User: A methionine just beyond a helix anchors the site on this target, a PIN domain-containing protein from Bacteroidota.

Target sequence: MNNIIVDSGFWYALYDQRDQYHSEANELAEYLEMGNIVMPFPTLYESINTRFTRRVDWMKEFERLLSLTNVQLIDDAEYKDFALNHSFETTLLFNRPISLVDSVIRAMLDDNNLKIDYLLSFNVGDFIDICQRRNIAIMK

Starting 68-residue minibinder: MVITKAEFLADAARVLLNSDDPSAPSKMLPVAAALRRLRATTTDPADLDRFDEILELIDEFRRKARRQ

The predicted pose of the binder on its target:
Amino acid sequence: MNNIIVDSGFWYALYDQRDQYHSEANELAEYLEMGNIVMPFPTLYESINTRFTRRVDWMKEFERLLSLTNVQLIDDAEYKDFALNHSFETTLLFNRPISLVDSVIRAMLDDNNLKIDYLLSFNVGDFIDICQRRNIAIMK
Amino acid sequence: MVITKAEFLADAARVLLNSDDPSAPSKMLPVAAALRRLRATTTDPADLDRFDEILELIDEFRRKARRQ
Repeated sequence: MNNIIVDSGFWYALYDQRDQYHSEANELAEYLEMGNIVMPFPTLYESINTRFTRRVDWMKEFERLLSLTNVQLIDDAEYKDFALNHSFETTLLFNRPISLVDSVIRAMLDDNNLKIDYLLSFNVGDFIDICQRRNIAIMK
Repeated sequence: MVITKAEFLADAARVLLNSDDPSAPSKMLPVAAALRRLRATTTDPADLDRFDEILELIDEFRRKARRQ
């Protein structure tokens, strides 16, 4: 099956009805069962924040999703040094602010060993360059 | 590049059509259902032709799996 990275913004959009991308996230949610979901562990720090944890219904559904056999969490240990340097370089030298979590995602997209086919993200601008270079399609 | 739902579903179907995974026929069911739902709301004749092409391949794949 295809390998899909999902960024943290998608999960928040899926569960929070007030999110500007809520409708789009709902339309895409059924497709998540049709691929292997690769979740960079650092995206969980952004998704399961204090506001998210106050919604027991959101937490129950996310826990169920993380237990699915087509979902795997990927540790970022081997990407940390690159991601940190990347975030500073793009922000300070190239005037392109890229967060540390997004720099981890970019490193994983660039990793031939992960063989990523798709990125699910509403933040196309932060990823379109690496995705085009690696022939990774962006779902939004 | 930004991909449409139709393009994602068609690619998902093609991956299963070419898979040696014994569970590929069962994994095709939700893909086929999603393609049919998306086709049902489509009016562009070119898009309808693309849906019908992949759905026919899926139907033949499923007929072959039932005979085995």

How do they meet?

Expert: That methionine, Met34, and nearby Tyr31 form a hydrophobic patch under the binder's Phe8 and Leu9. Binder Lys5 and Arg37 form salt bridges with target Glu27 and Glu30, while the binder's N-terminus pairs backbone to backbone with target Ile138. All structures and outcomes here are computed predictions, untested by experiment.

User: Is the K5M+A12W variant a stronger or weaker binder than the starting design?

Expert: Much weaker, by prediction, with no reliable pose. Methionine cannot keep the salt bridge to target Glu27, and tryptophan may crowd target Asn2 and Met34, which the alanine only grazes.

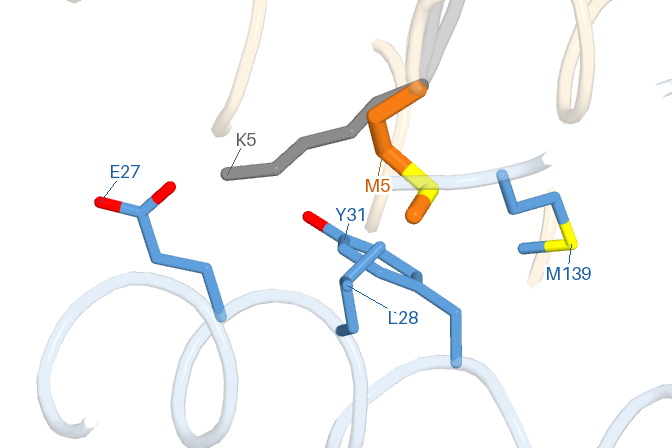
K5M is shown near target Glu27 and Tyr31, with the old side chain gray, the new orange and target residues blue. Throughout, dashed lines are the polar contacts of just the one model drawn; some don't hold up in repeat predictions, and the text doesn't count them.

User: Does F8Q+L9E+V31L raise, lower or preserve binding?

Expert: It is predicted to lower it sharply, leaving the pose uncertain. All three original residues touch target Met34, and binder Phe8 also reaches target Ile4, Tyr31, Tyr118 and Met139. Burying polar glutamine and charged glutamate there is probably costly.

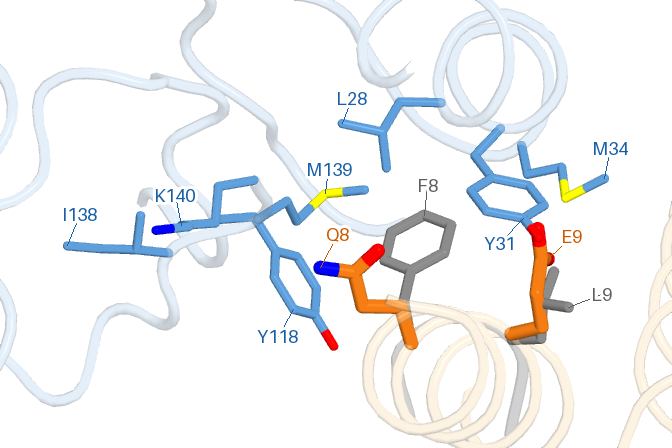
F8Q+L9E is overlaid on the earlier pose beside target Tyr31, Met34 and Tyr118.

User: What is the expected outcome of A12E+L16E+K27I?

Expert: Likely much impaired binding, without a dependable structure. Binder Lys27 originally rests on target Met1, while binder Leu16 has no steady partner. The added glutamates may suit this already acidic site poorly.

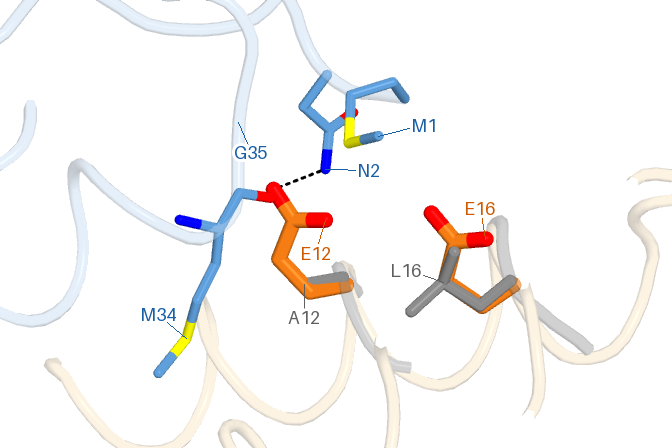
A12E+L16E is shown with target Met1, Asn2 and Met34.

User: What would you expect I3S+F8Y+L16A to do to binding?

Expert: Probably weaken it, and the placement is unclear. Serine offers little to target Tyr118, Ala137 and Met139, which binder Ile3 covers, and tyrosine may push a hydroxyl into the hydrophobic patch.

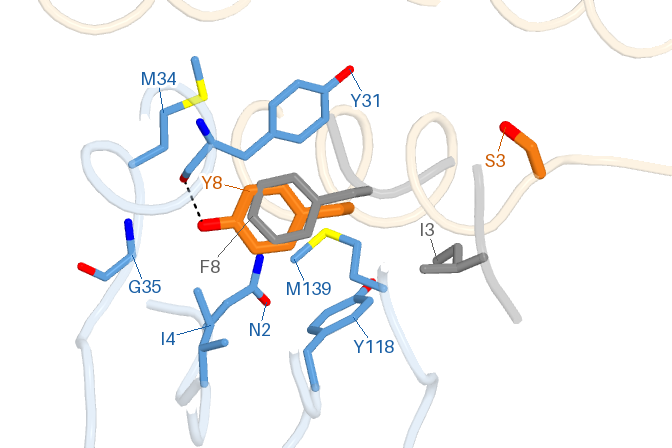
I3S+F8Y appears beside target Tyr31, Tyr118 and Met139.

User: Is L9F+L16T stronger or weaker?

Expert: Predicted to be far weaker, so the starting design remains the best so far. No trustworthy pose emerges, but phenylalanine may be too bulky for binder Leu9's place against target Tyr31 and Met34.

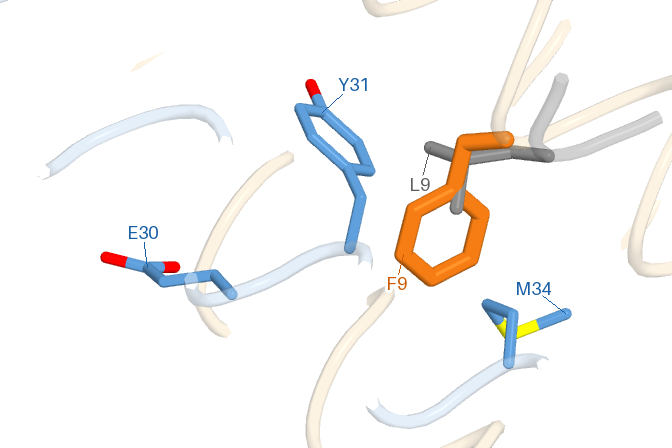
L9F is shown with target Glu30, Tyr31 and Met34.

User: Does M1K+P30A+R37K raise, lower or preserve binding?

Expert: It raises predicted binding greatly, and all three mutations carry forward. Binder Ala30 settles against target Met34, which proline only brushes, and may make a more regular helix. Binder Lys1 keeps the backbone bond, and Lys37 the salt bridge. Elsewhere, binder Asp21 meets target Met1, and binder Lys27 hydrogen-bonds to target Glu33's backbone. No single mutation can be credited.

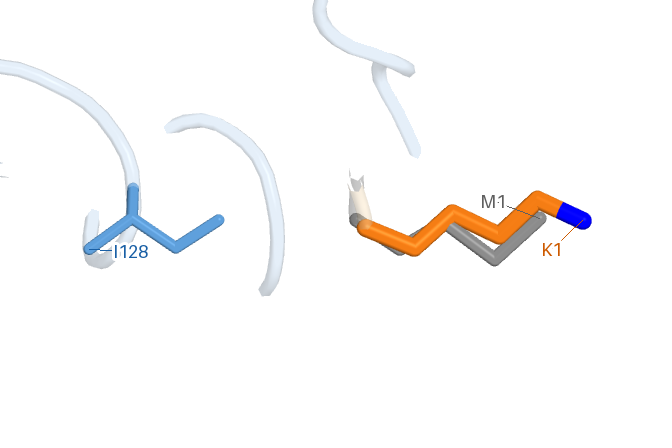
M1K is shown near target Ile128.

User: How should I3V+S23L+K27F compare with this new best design?

Expert: Binding is likely improved, and all three are kept. Phenylalanine gives up lysine's hydrogen bond but spreads across target Met1, Glu33, Met34, Gly35 and Asn70. Leucine also reaches Asn70, and valine retains isoleucine's contacts. Broader coverage of these target loops may explain the gain.

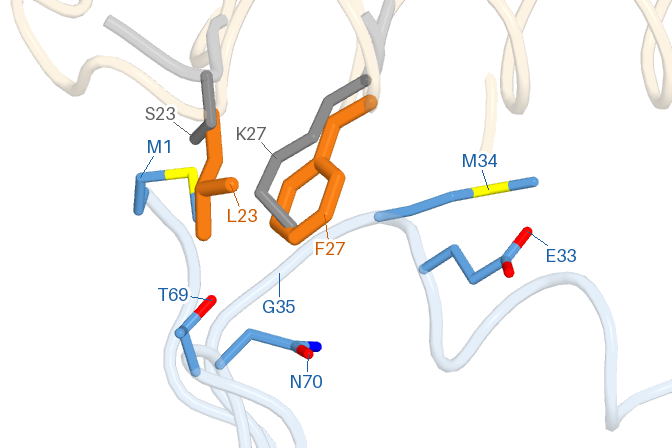
S23L+K27F appears beside target Met1, Met34 and Asn70.

User: What might F27M+A33R do to binding?

Expert: Probably strengthen it, making this the best design so far. Methionine keeps target Met1, Met34 and Gly35 but leaves Glu33 and Asn70. Binder Arg33 forms a salt bridge with target Glu33, where alanine has no steady contact. Binder Ala34 gains target Tyr31, while binder Val15 loses target Asn2. The new charge pair plausibly helps.

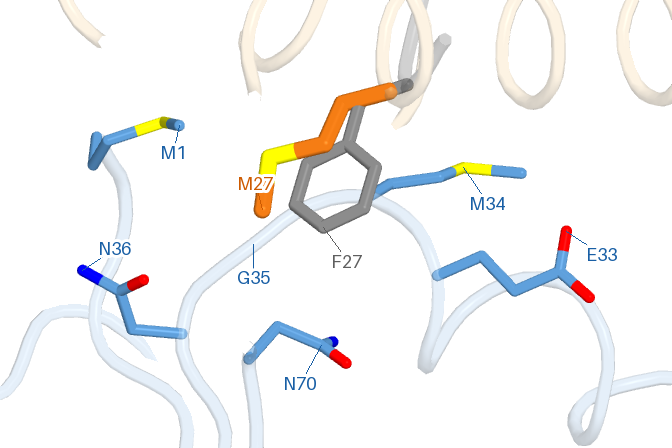
F27M is shown with target Met1, Met34 and Gly35.

User: Is V15S+L16I+M27F stronger or weaker?

Expert: Neither, predicted about on par, so it is not kept. Serine trades valine's contact with target Met1 for hydrogen bonds to the Met1 and Asn2 backbone. Isoleucine touches Met1 as leucine does, and phenylalanine regains target Glu33 and Asn70, without evident benefit.

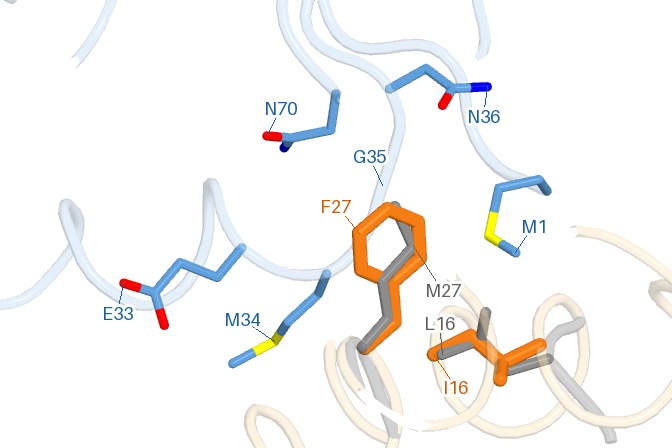
L16I+M27F is shown near target Met1, Glu33 and Asn70.

User: Does V15S+M27F+F51L raise, lower or preserve binding?

Expert: It lowers it in the model. Binder Ser15 and Phe27 behave as before, but binder Arg33 and Ala34 lose target Glu33 and Tyr31, respectively. Binder position 51 has no steady target contact either way, so leucine might act through the binder's own fold.

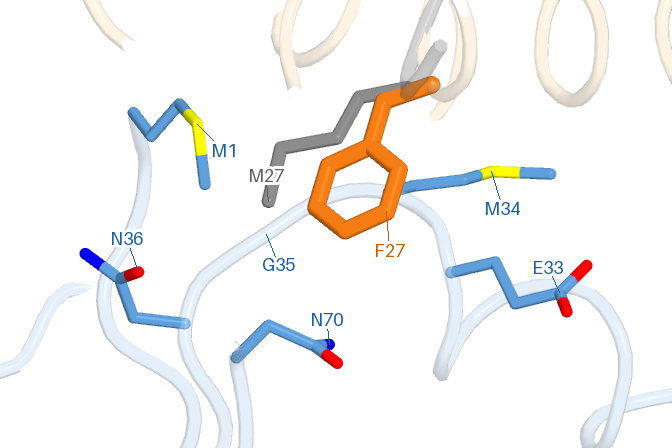
M27F appears beside target Glu33, Met34 and Gly35.

User: What is the expected outcome of L16I+M27F+A40L?

Expert: Likely comparable binding, so nothing carries forward. Isoleucine stays on target Met1 and phenylalanine again widens its footprint, while binder position 40 has no steady partner as alanine or leucine.

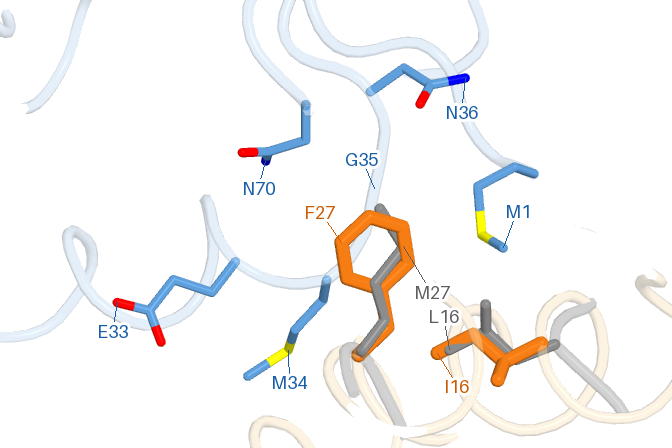
L16I+M27F is drawn with target Met1, Met34 and Asn70.

User: What would L9F+M27F+K37E do to binding?

Expert: Probably weaken it severely, and the pose is unresolved. Glutamate would face target Glu30, likely turning a salt bridge into repulsion. L9F may again crowd target Tyr31 and Met34.

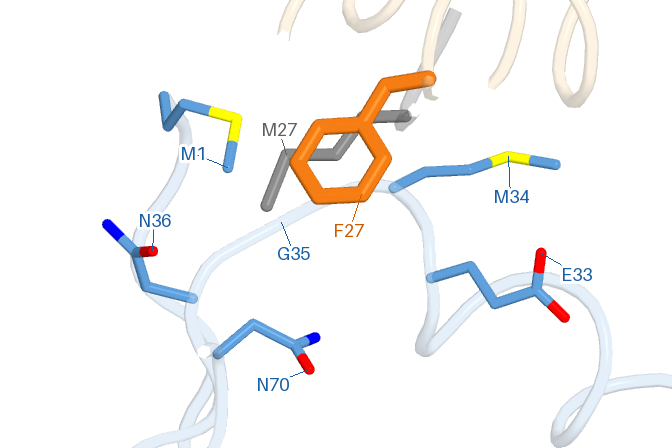
M27F is shown near target Met1, Glu33 and Met34.

User: Is K1N+L23K+A24S stronger or weaker?

Expert: Neither, by prediction, and it is set aside. Asparagine keeps the backbone pairing, touches target Gln132 and hydrogen-bonds to the backbone of target Cys131 and Ile136. Lysine still meets target Asn70, and serine skims target Met1. Binder Val3 loses target Met139, perhaps offsetting the additions.

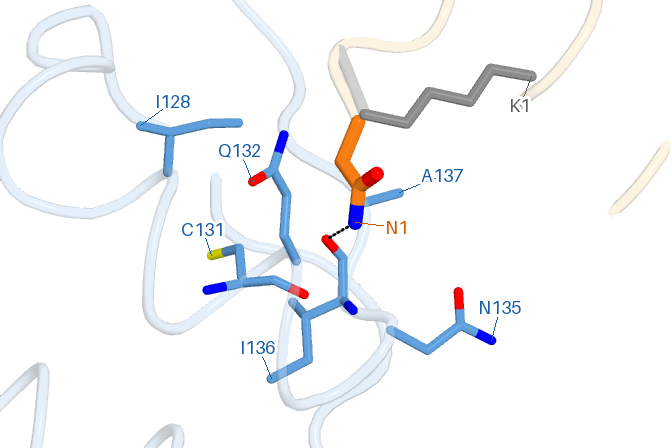
K1N appears with target Cys131, Gln132 and Ile136.

User: Does K1H+L9M+A34N raise, lower or preserve binding?

Expert: It lowers predicted binding greatly. Histidine keeps the backbone bond, but methionine loses target Tyr31, and asparagine shifts from target Glu30 and Tyr31 to Met34. Binder Val2 and Val3 also lose target Val124 and Ala137. Uncovering Tyr31 may be the main cost.

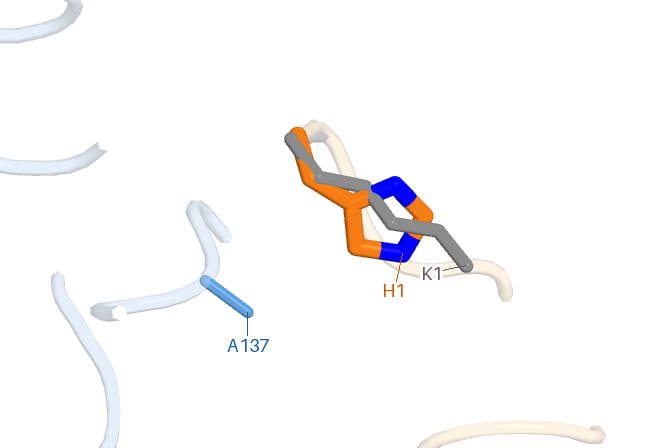
K1H is shown beside target Ala137.

User: What is the expected outcome of L16I+M27F?

Expert: Likely comparable binding, leaving the best design so far unchanged. Isoleucine holds target Met1, and phenylalanine adds target Glu33 and Asn70. This hints that the earlier F27M+A33R gain owes more to arginine, though L16I blurs the comparison.

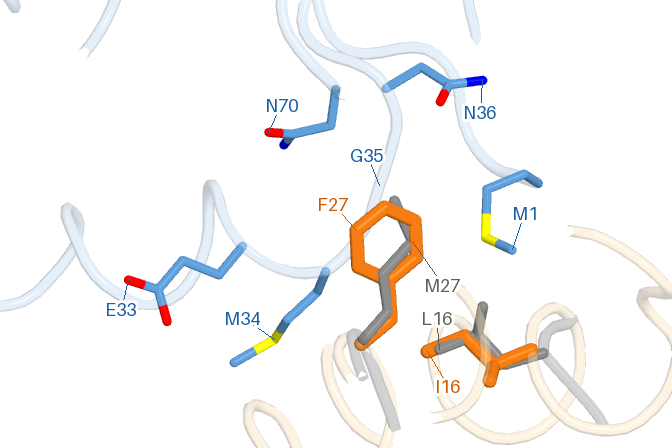
L16I+M27F appears near target Met1, Gly35 and Asn70.

User: What would you expect K5L+S19D+M27R to do to binding?

Expert: Probably weaken it greatly. Leucine keeps target Tyr31 but forfeits the Glu27 salt bridge, and arginine leaves target Met34 and Gly35, retaining only Met1. Binder Phe8, Asp21 and Ala30 each lose contact too. Aspartate's new hydrogen bond to target Met1's backbone apparently cannot compensate.

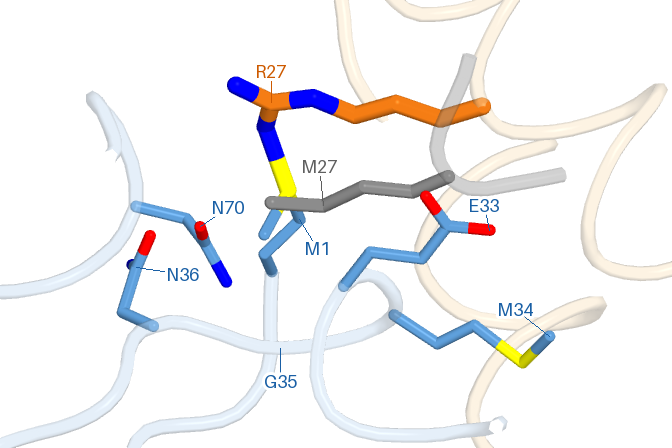
M27R is shown with target Met1, Met34 and Gly35.

User: Which design is best overall, and what does this target want?

Expert: The best carries M1K+I3V+S23L+K27M+P30A+A33R+R37K. It is predicted to bind far better than the start, with a confidently modelled interface.

Final sequence: KVVTKAEFLADAARVLLNSDDPLAPSMMLAVARALRKLRATTTDPADLDRFDEILELIDEFRRKARRQ

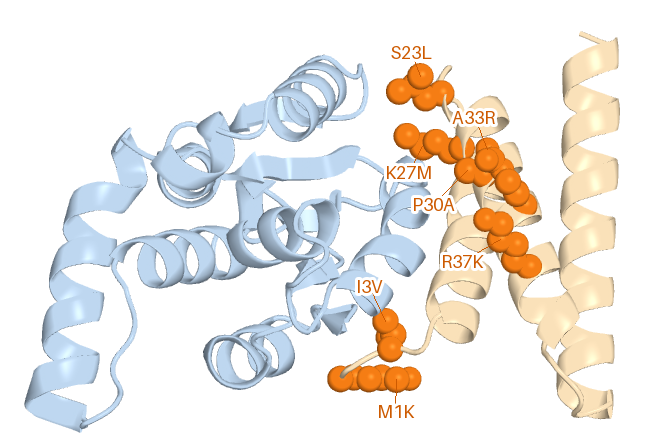
The final complex shows the target in pale blue, the binder in pale orange and mutated side chains as orange spheres.

The predictions favor a hydrophobic centre over target Tyr31 and Met34, built from binder Phe8, Leu9 and Val31, with small alanines at 30 and 34 and methionine or phenylalanine at 27. Around it, positive binder residues Lys5, Lys37 and Arg33 pair with target Glu27, Glu30 and Glu33. Binder Asp11 hydrogen-bonds to target Asn2 and Tyr118, and the N-terminal backbone pairs with target Ile138, supported by valine or isoleucine at binder position 3.

They disfavor polar residues in the centre, replacing binder Leu9, and removing the positive charges that meet the target's glutamates, although each lesson is inferred from combined mutations. Extra contacts at the edges do not reliably improve predicted binding.